Interviewer: One helix of this target carries a tyrosine that a binder could hold in more than one way. What makes it stand out?

Designer: Its ring is broad and greasy, while its hydroxyl can hydrogen-bond, so it can suit both a hydrophobic and a polar partner. It belongs to a VRR-NUC domain-containing protein from Bacillota, a member of a nuclease-related domain family. Everything we say here, about structures and about outcomes, comes from computer prediction and not from measurement.

Interviewer: Here are the two chains, so that we can use residue numbers.
The target: MNLKYALRSEDTEQIAVIQWAQYSIARFPELKWLHHIPNGGSRNKAEAAKLKQMGVKAGVSDLCLPYPHGKYHGLYIEMKYGAGRKQDSQKIFLKDMAEAGHFVCTCYSAEEAVWVLEEYLKLQAGAEMALKNNSTLKDGNVV
The starting minibinder: GYSPEEVERLVEAAMEAAREEYPELAEKPEAAEEAERSLREGLRGAETPSDVERVVFVRSSGLGREPDEVFGGDPQELIEKARRVVDRVLEVAQ

Modelled complex:
Amino acid sequence: MNLKYALRSEDTEQIAVIQWAQYSIARFPELKWLHHIPNGGSRNKAEAAKLKQMGVKAGVSDLCLPYPHGKYHGLYIEMKYGAGRKQDSQKIFLKDMAEAGHFVCTCYSAEEAVWVLEEYLKLQAGAEMALKNNSTLKDGNVV
Amino acid sequence: GYSPEEVERLVEAAMEAAREEYPELAEKPEAAEEAERSLREGLRGAETPSDVERVVFVRSSGLGREPDEVFGGDPQELIEKARRVVDRVLEVAQ
């Protein structure tokens, strides 16, 4: 297979999720505020130090939907692709947010993340996310 | 859900629309083949029209484009192209 023509990556998957969110705002108005939390990148030392002093935290998940649904206070998604692995700080953040009452997950494709968002946004008051039989969703959702 | 015959009709509709939206696919047959395989895989698992919409939107977006083209492009253009592909496929799914 020529990988040049199969250009999927963690970044393109995340972009597709954001595009889906914009497309779906009329159906789910909360998606207006689905946002990426930038938590890294190639910055010079002075800028990185400033951002750390401003409160940038290692491990914070890629996407946040800060709206309560079901029994959850909000939603965090860590985006991965292929053989990508969570760093220890990412695992700690997800665990702490789950314990605090948020829905959290690790998604390995845009399709998976969009499915999670749709199911989350359809939750009735007090309901839990249905995580069983999800062959593509990884176990970031430890309760 | 969708029968194998229905899945093939949905894939055909998606690829027809995608080739119209991304003419560059005509020069990239391997990208077109991978897109078709990806759409077929996703649509085999679809049970509702909402599933079809999700799969088609995600798996037909930016076809044949390099990451720099996606990152430097107009996000609204990509969304509108994806919406048109979805609309064409949903006509067949109904």
């Amino acid at each position: 297979m020529n990988l040049k023509y199969a250009l999927r990556s963690e970044d393109t998957e995340q972009i597709a999720v954001i595009q889906w969110a914009q497309y779906s705002i009329a159906r789910f108005p909360e998606l207006k505020w689905l946002h990426h939390i930038p938590n890294g990148g190639s910055r010079n030392k002075a800028e990185a130090a400033k951002l750390k002093q401003m409160g940038v935290k290692a491990g914070v998940s890629d996407l946040c939907l800060p709206y309560p649904h079901g029994k959850y206070h909000g939603l965090y998604i860590e985006m991965k692709y292929g053989a990508g692995r969570k760093q220890d700080s990412q695992k700690i953040f997800l665990k702490d947010m789950a314990e605090a009452g948020h829905f959290v997950c690790t998604c390995y494709s845009a399709e998976e993340a969009v499915w999670v968002l749709e199911e989350y946004l359809k939750l009735q008051a007090g309901a839990e996310m249905a995580l069983k039989n999800n062959s593509t969703l990884k176990d970031g959702n430890v309760v | 859900g969708y029968s194998p015959e229905e899945v093939e009709r949905l894939v055909e509709a998606a690829m027809e629309a995608a080739r119209e939206e991304y003419p560059e696919l005509a020069e990239k047959p391997e990208a077109a083949e991978e897109a078709e395989r990806s759409l077929r895989e996703g649509l085999r698992g679809a049970e509702t029209p909402s599933d079809v919409e999700r799969v088609v939107f995600v798996r037909s977006s930016g076809l044949g484009r390099e990451p720099d083209e996606v990152f430097g492009g107009d996000p609204q253009e990509l969304i509108e192209k994806a919406r048109r592909v979805v609309d064409r496929v949903l006509e067949v799914a109904q």

Designer: The tyrosine is the target's Tyr23. In the starting model, the binder's Glu53 hydrogen-bonds to it, and Phe57, Ile79 and Arg83 lie against it. Nearby, binder Arg54 forms a salt bridge with target Glu118, and binder Arg59 forms one with target Glu111. That design is the first baseline.

Interviewer: Take the mutant Glu34Asp/Gly42Thr/Arg59Ala. The first two changes are in the binder's helix 3, the third in helix 4.

Designer: It is predicted to leave binding about where it was, so the baseline stays. Position 34 has no steady target contact before or after. Thr42 gains a contact with target Glu111, while Ala59 gives up the salt bridge to that same residue. The pose also shifts, so a gain and a loss may be offsetting each other, though the contacts can't prove it.

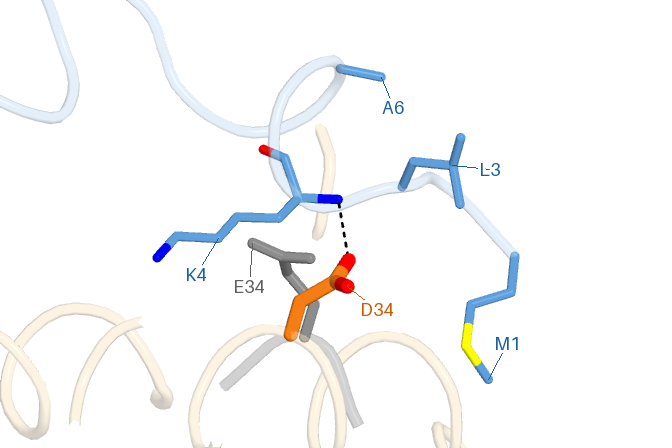
Close-up of Glu34Asp, with the old side chain in gray, the new one in orange and target residues Met1, Leu3, Lys4 and Ala6 in blue. Throughout, dashed lines are the polar contacts of just the one model drawn; the text counts only contacts that most of the models share.

Interviewer: Next is Ala31Lys/Glu53Gln/Phe71Leu, spread over helix 3, helix 4 and a loop.

Designer: This mutant comes out behind in the prediction, and the baseline is kept. In the baseline, Ala31 touches target Tyr5, Glu53 holds Tyr23, and Phe71 rests on Asp11 and Ile15. The mutant has no reliably modelled pose, so its new contacts can't be described. Losing glutamate's charge at 53 may matter, but three changes came together and none can be singled out.

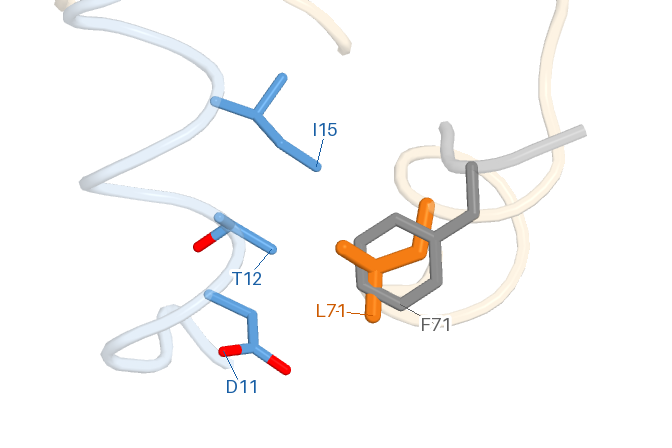
Close-up of Phe71Leu near target residues Asp11, Thr12 and Ile15.

Interviewer: Then Lys28Asn/Val58Glu/Pro67Gln, with the middle change in helix 4 and the others in loops.

Designer: It is predicted to diminish binding, so nothing carries forward. Lys28 sits against target Tyr5, Pro67 against Leu7, and Val58 against Ala110 and Glu111. A plausible culprit is Glu58, which would put a negative charge beside the target's own Glu111. That is an inference, because the mutant's pose is uncertain and the changes aren't separated.

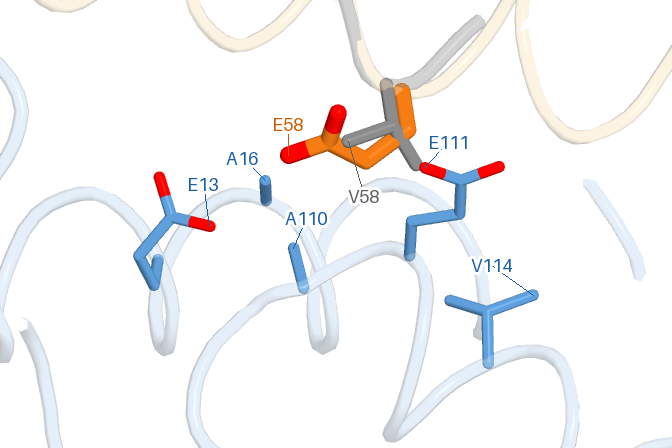
Close-up of Val58Glu, laid onto the earlier design's pose, with target residues Glu13, Ala16, Ala110, Glu111 and Val114.

Interviewer: Now a single change in helix 4, Glu53Tyr.

Designer: Glu53Tyr comes out behind, and the baseline holds. Here the effect belongs to one position. Glu53 both hydrogen-bonds to target Tyr23 and lies against it. Tyrosine is much bulkier and has no negative charge, so it probably can't take over that role, although the model gives no dependable view of where it goes.

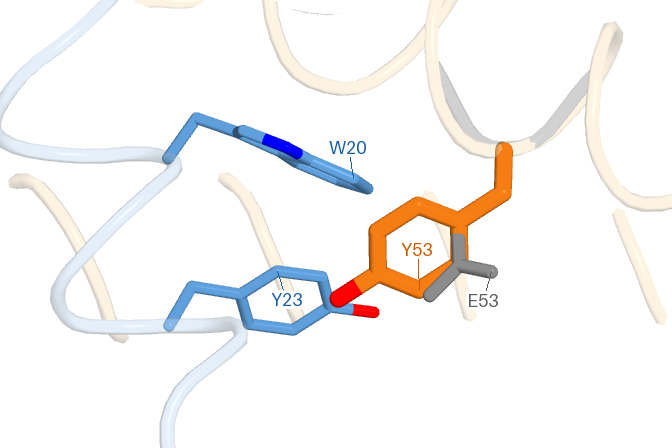
Close-up of Glu53Tyr, laid onto the earlier design's pose, with target residues Trp20 and Tyr23.

Interviewer: And the conservative version, Glu53Asp?

Designer: That, too, is predicted to diminish binding, and the baseline is unchanged. Aspartate keeps the negative charge but is one carbon shorter. The likely reading is that charge alone isn't enough to hold Tyr23, and that reach counts as well. Again the mutant's pose is too uncertain to show what replaces the lost contact.

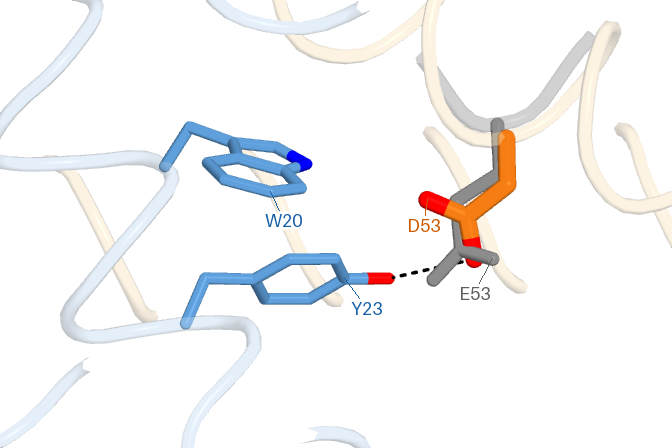
Close-up of Glu53Asp beside target residues Trp20 and Tyr23.

Interviewer: Consider Glu66Pro/Arg83Lys, one change in a loop and one in helix 5.

Designer: The prediction puts it level with the baseline, which therefore stays. Glu66 only grazes target Lys4 and Leu7, whereas Pro66 settles against Tyr5. Lys83 keeps the contact with Tyr23 that Arg83 had, perhaps because both side chains are long and positively charged. Elsewhere, Leu78 loses its contact with target Gln19, and binder Arg59 ends up close to target Arg8, a pairing of like charges.

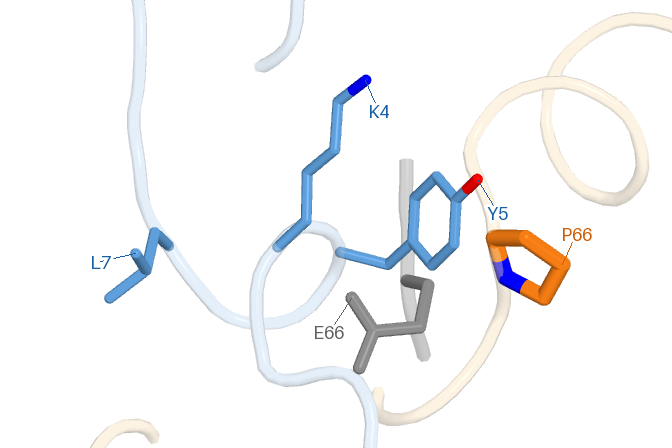
Close-up of Glu66Pro with target residues Lys4, Tyr5 and Leu7.

Interviewer: What about Arg65Ser/Leu78Phe, in helices 4 and 5?

Designer: No real difference is predicted, and the baseline remains. Arg65 makes only a marginal contact with target Leu7, and Ser65 makes none that lasts. Phe78 still covers Gln19, as Leu78 does, so one hydrophobic side chain seems able to stand in for the other. Pro67 loses its contact with Leu7, without a visible cost in the overall ranking.

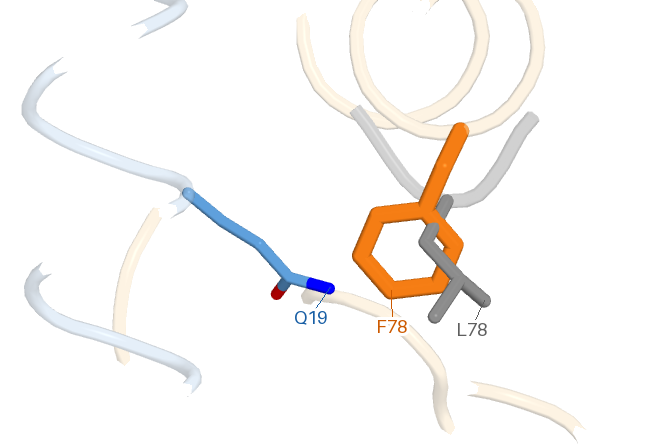
Close-up of Leu78Phe at target residue Gln19.

Interviewer: Next, Glu53Val/Glu66Ala/Phe71Tyr.

Designer: This mutant comes out behind in the prediction and is set aside. Val53 can't make a side-chain hydrogen bond, so the link to target Tyr23 can't survive in its old form. That fits with what the single changes at 53 show. Still, the loop changes at 66 and 71 may contribute, and there is no trustworthy pose to settle it.

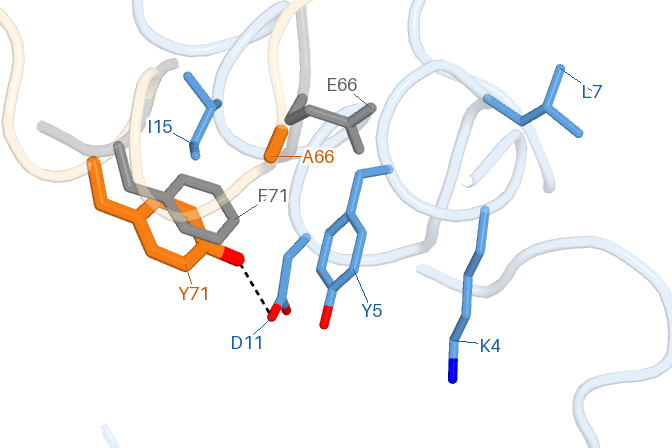
Close-up of Phe71Tyr and Glu66Ala with target residues Lys4, Tyr5, Leu7, Asp11 and Ile15.

Interviewer: Then a single change in the middle of helix 4, Phe57His.

Designer: Phe57His is predicted to diminish binding, so Phe57 stays in the baseline. It covers target Gln19, Trp20 and Tyr23, two of them aromatic. Histidine is still a ring, but a smaller and more polar one, which probably suits this greasy patch less well. Where His57 would sit isn't clear from the model.

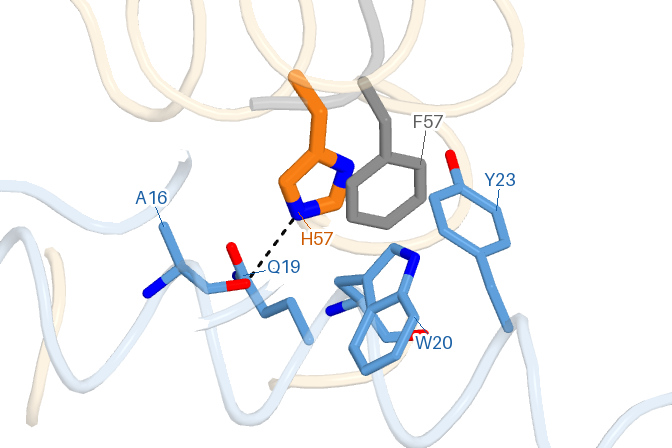
Close-up of Phe57His with target residues Ala16, Gln19, Trp20 and Tyr23.

Interviewer: Back in helix 3, Ala31Leu is tested alone.

Designer: It ranks about even with the baseline, which is retained. The larger side chain swaps its neighbor, leaving target Tyr5 for Leu7. Other contacts slip away, including Glu53 against Tyr23, Pro67 against Leu7 and Leu78 against Gln19, while binder Arg59 moves up to target Arg8. A new greasy contact may simply be paying for those losses.

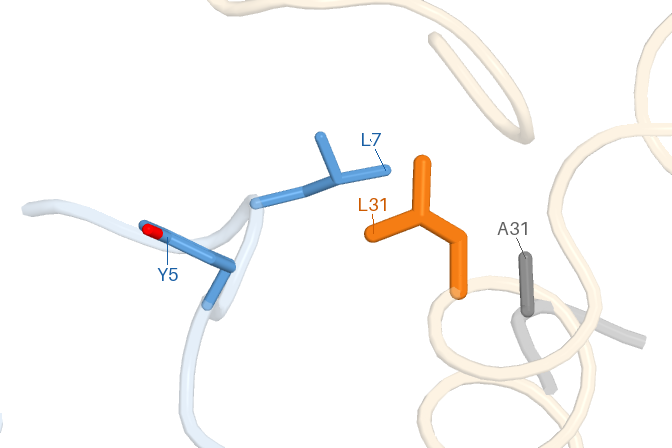
Close-up of Ala31Leu with target residues Tyr5 and Leu7.

Interviewer: Ser50Leu is another single change, near the start of helix 4.

Designer: Ser50Leu comes out behind, and the baseline doesn't move. Ser50 has only slight contact with target Arg27 and Glu118, both charged. Leucine brings bulk but nothing to pair with a charge, which is a likely reason for the drop. The model offers no firm pose to check that against.

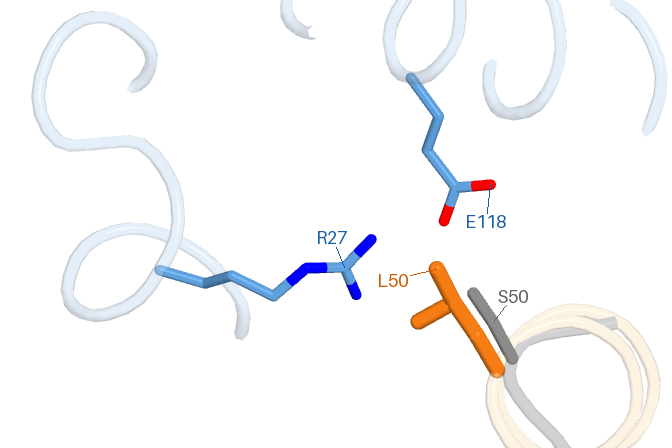
Close-up of Ser50Leu near target residues Arg27 and Glu118.

Interviewer: And Val58Pro, also in helix 4?

Designer: It is predicted to diminish binding, leaving the baseline in place. Val58 rests on target Ala110 and Glu111. Proline tends to disrupt a helix, so the trouble may lie in the binder's own shape as much as in the lost side chain. The mutant's arrangement can't be modelled with confidence.

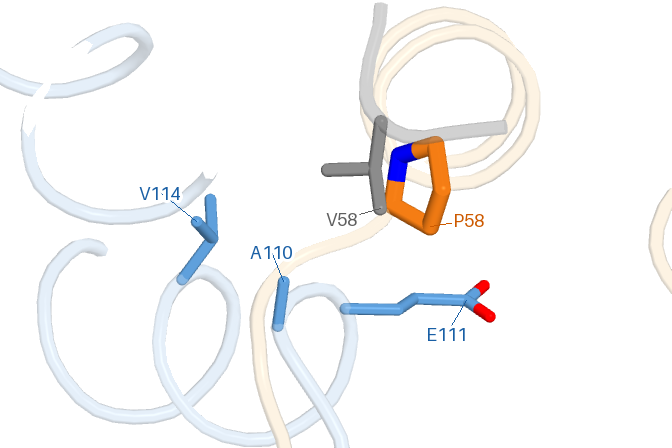
Close-up of Val58Pro, laid onto the earlier design's pose, with target residues Ala110, Glu111 and Val114.

Interviewer: Now Phe57Tyr/Phe71Trp, which keeps both positions aromatic.

Designer: The pair comes out behind in the prediction, so both phenylalanines stay. Tyr57 would bring a polar hydroxyl to the patch around target Trp20 and Tyr23, and Trp71 would be larger than the side chain now resting on Asp11 and Ile15. Either could be hard to accommodate. The two aren't tested apart, and the pose is unclear.

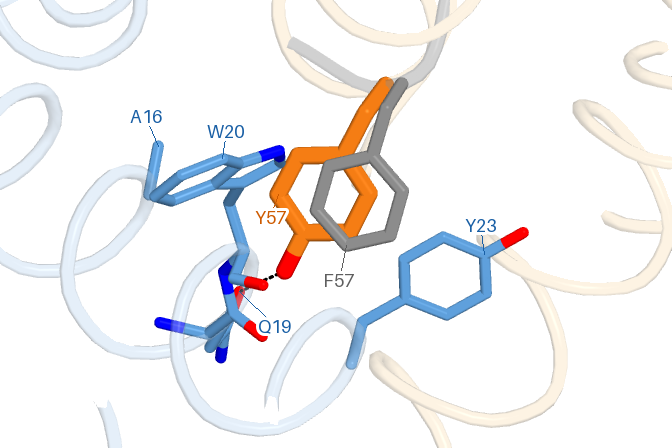
Close-up of Phe57Tyr with target residues Ala16, Gln19, Trp20 and Tyr23.

Interviewer: Position 50 returns in Ser50Glu/Glu66Phe.

Designer: This one comes out far ahead in the prediction and becomes the new baseline. Glu50 forms salt bridges with target Arg27 and Lys122, though it also sits near the like-charged Glu118. Phe66 has no steady target contact. The pose shifts: binder Ser38 now hydrogen-bonds to target Arg8, and binder Arg59 reaches target Glu13 while also nearing Arg8. Contacts from Phe71 to Ile15 and from Leu78 to Gln19 are lost. Opposite charges meeting at Glu50 are the likeliest explanation, but Phe66 arrives with it, so the credit isn't settled.

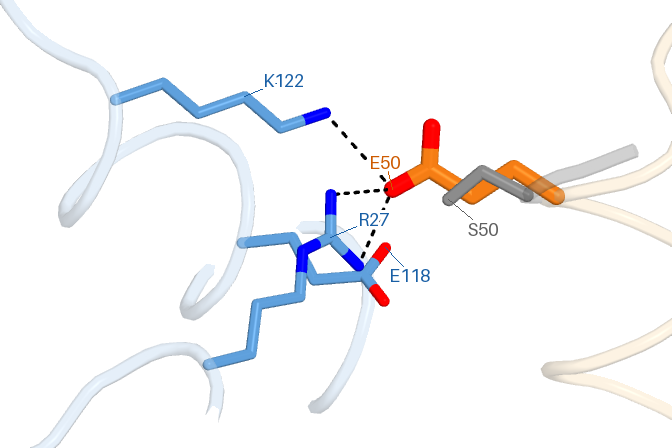
Close-up of Ser50Glu with target residues Arg27, Glu118 and Lys122.

Interviewer: On that new baseline, Ser38Glu changes one residue in helix 3.

Designer: Ser38Glu is predicted to boost binding, by a plain margin rather than a large one, and it is carried forward. Ser38 hydrogen-bonds to target Arg8. Glu38 replaces that with a salt bridge and also lies against the arginine. A negative side chain facing a positive one is a natural fit, and since this change is alone, the gain can be assigned to it.

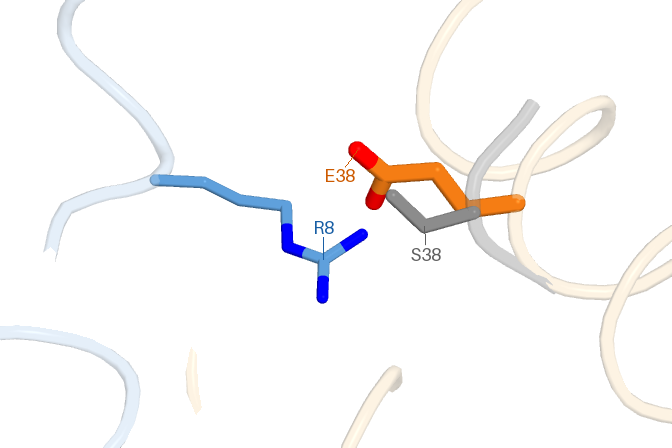
Close-up of Ser38Glu with target residue Arg8.

Interviewer: Next is Val58Asn/Pro67Ile/Phe71Leu.

Designer: It comes out far behind, so the baseline with Glu38 and Glu50 stands. By this point Pro67 has no steady target contact and Phe71 only brushes Ile15, while Val58 still rests on Ala110 and Glu111. That makes Asn58, polar where valine is greasy, the leading suspect. It remains a suspicion, with three changes together and no dependable pose.

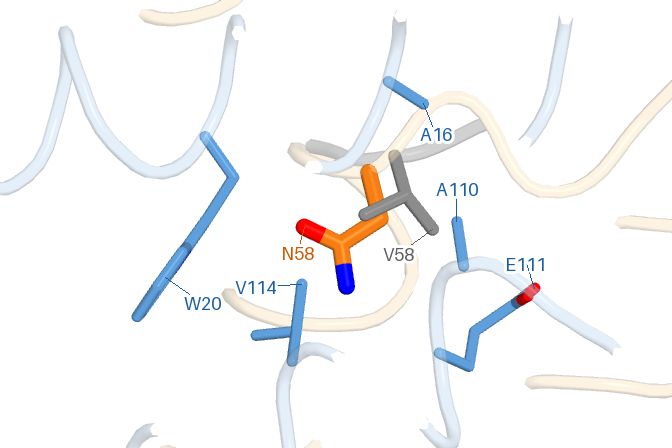
Close-up of Val58Asn, laid onto the earlier design's pose, with target residues Ala16, Trp20, Ala110, Glu111 and Val114.

Interviewer: Then Glu38Asp/Glu50Met/Phe57Ser.

Designer: Binding is predicted to fall far below the baseline, which is kept. Met50 can't form the salt bridges that Glu50 makes with target Arg27 and Lys122, and Ser57 is too small and polar to cover Trp20 and Tyr23 as phenylalanine does. Asp38 keeps its charge on a shorter side chain. Any of these might hurt, and the shares can't be divided.

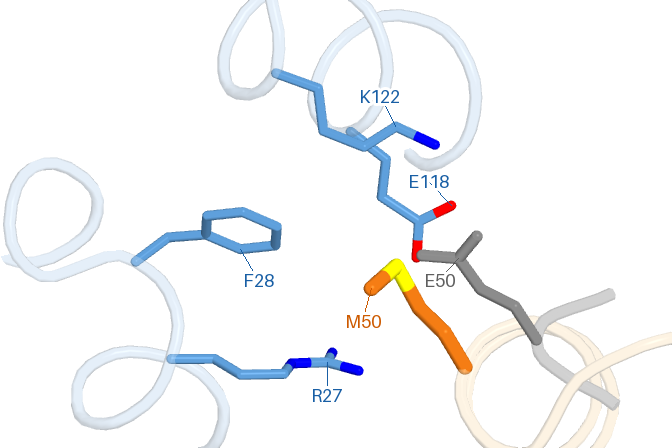
Close-up of Glu50Met with target residues Arg27, Phe28, Glu118 and Lys122.

Interviewer: Gly42Ala/Arg59Gln comes next, in helices 3 and 4.

Designer: That mutant comes out far behind as well, and the baseline survives. Position 42 has no steady target contact either way. Arg59, in contrast, forms salt bridges with target Glu13 and Glu111, and the uncharged Gln59 only skims Glu111. Glu38 also loses its packing against Arg8, and Glu50 its packing against Glu118. The lost positive charge is the likelier cause, though the two changes aren't separated.

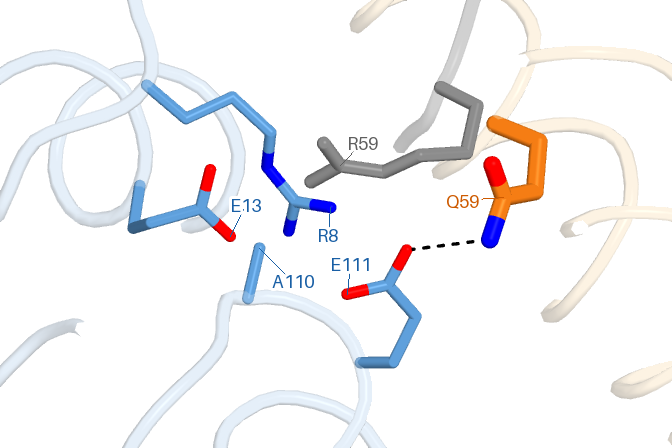
Close-up of Arg59Gln with target residues Arg8, Glu13, Ala110 and Glu111.

Interviewer: And Ala31Tyr/Ser61Val/Arg65Leu, one change in helix 3 and two in helix 4?

Designer: It comes out far ahead in the prediction and replaces the baseline. Ala31 has only a faint contact with target Leu7. Tyr31 lies against Leu3, Tyr5 and Leu7, and its side chain hydrogen-bonds to the backbone of Lys4 and Tyr5. Ser61 and Arg65 both give up hydrogen bonds to target Gln19: Val61 covers Ala16 and Gln19 instead, and Leu65 covers Thr12 and Ile15. More greasy contact probably helps, but the three changes share the credit.

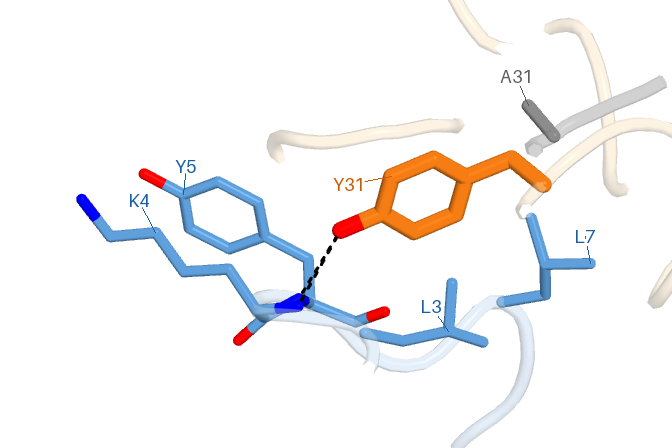
Close-up of Ala31Tyr with target residues Leu3, Lys4, Tyr5 and Leu7.

Interviewer: So which design stands at the end?

Designer: That last mutant is the overall best, and it is predicted to bind far better than the starting design. It carries Ala31Tyr, Ser38Glu, Ser50Glu, Ser61Val, Arg65Leu and Glu66Phe.
The final binder: GYSPEEVERLVEAAMEAAREEYPELAEKPEYAEEAERELREGLRGAETPEDVERVVFVRSVGLGLFPDEVFGGDPQELIEKARRVVDRVLEVAQ

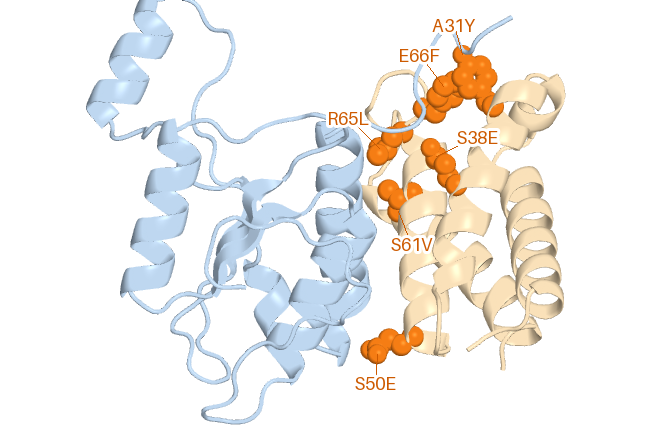
The whole final complex, with the target in pale blue, the binder in pale orange and the side chains that differ from the start as orange spheres.

Interviewer: What does this target want from a binder?

Designer: The predictions favor a greasy core on helix 4 with charges placed around it. At the core, keep phenylalanine at 57 against target Trp20 and Tyr23. Histidine alone comes out behind there, and so do the mutants containing tyrosine or serine. Keep valine at 58 too: proline alone is unfavorable, and the mutants with glutamate or asparagine also fall behind. Valine at 61 and leucine at 65 extend this surface over Ala16, Thr12 and Ile15, although their benefit is seen only together with Tyr31.

Interviewer: And the charges?

Designer: Match each one to its neighbor. Glutamate at 38 faces target Arg8, with the clearest support because it is tested alone. Glutamate at 50 faces Arg27 and Lys122; leucine there is unfavorable, while glutamate's own gain comes alongside Phe66. Arginine at 59 faces Glu13 and Glu111. Losing it costs little in the early pose, within a mixed mutant, but a mutant lacking it falls far behind once the pose has shifted. At 53, keep glutamate for Tyr23, since neither aspartate nor tyrosine replaces it.

Interviewer: Where is there more freedom, and what should a designer avoid?

Designer: Position 31 tolerates leucine, and tyrosine appears in the best design, where it reaches the loop from Leu3 to Leu7. Phenylalanine at 78 and lysine at 83 look acceptable, the latter judged only alongside another change. The loop at 67 and 71 is less certain, because its changes are never tested alone. What the predictions disfavor most consistently is disturbing 53, 57 or 58. It also seems wise to avoid a greasy side chain at 50, where the target offers charges, and a polar one at 57 or 58, where it offers a hydrophobic surface.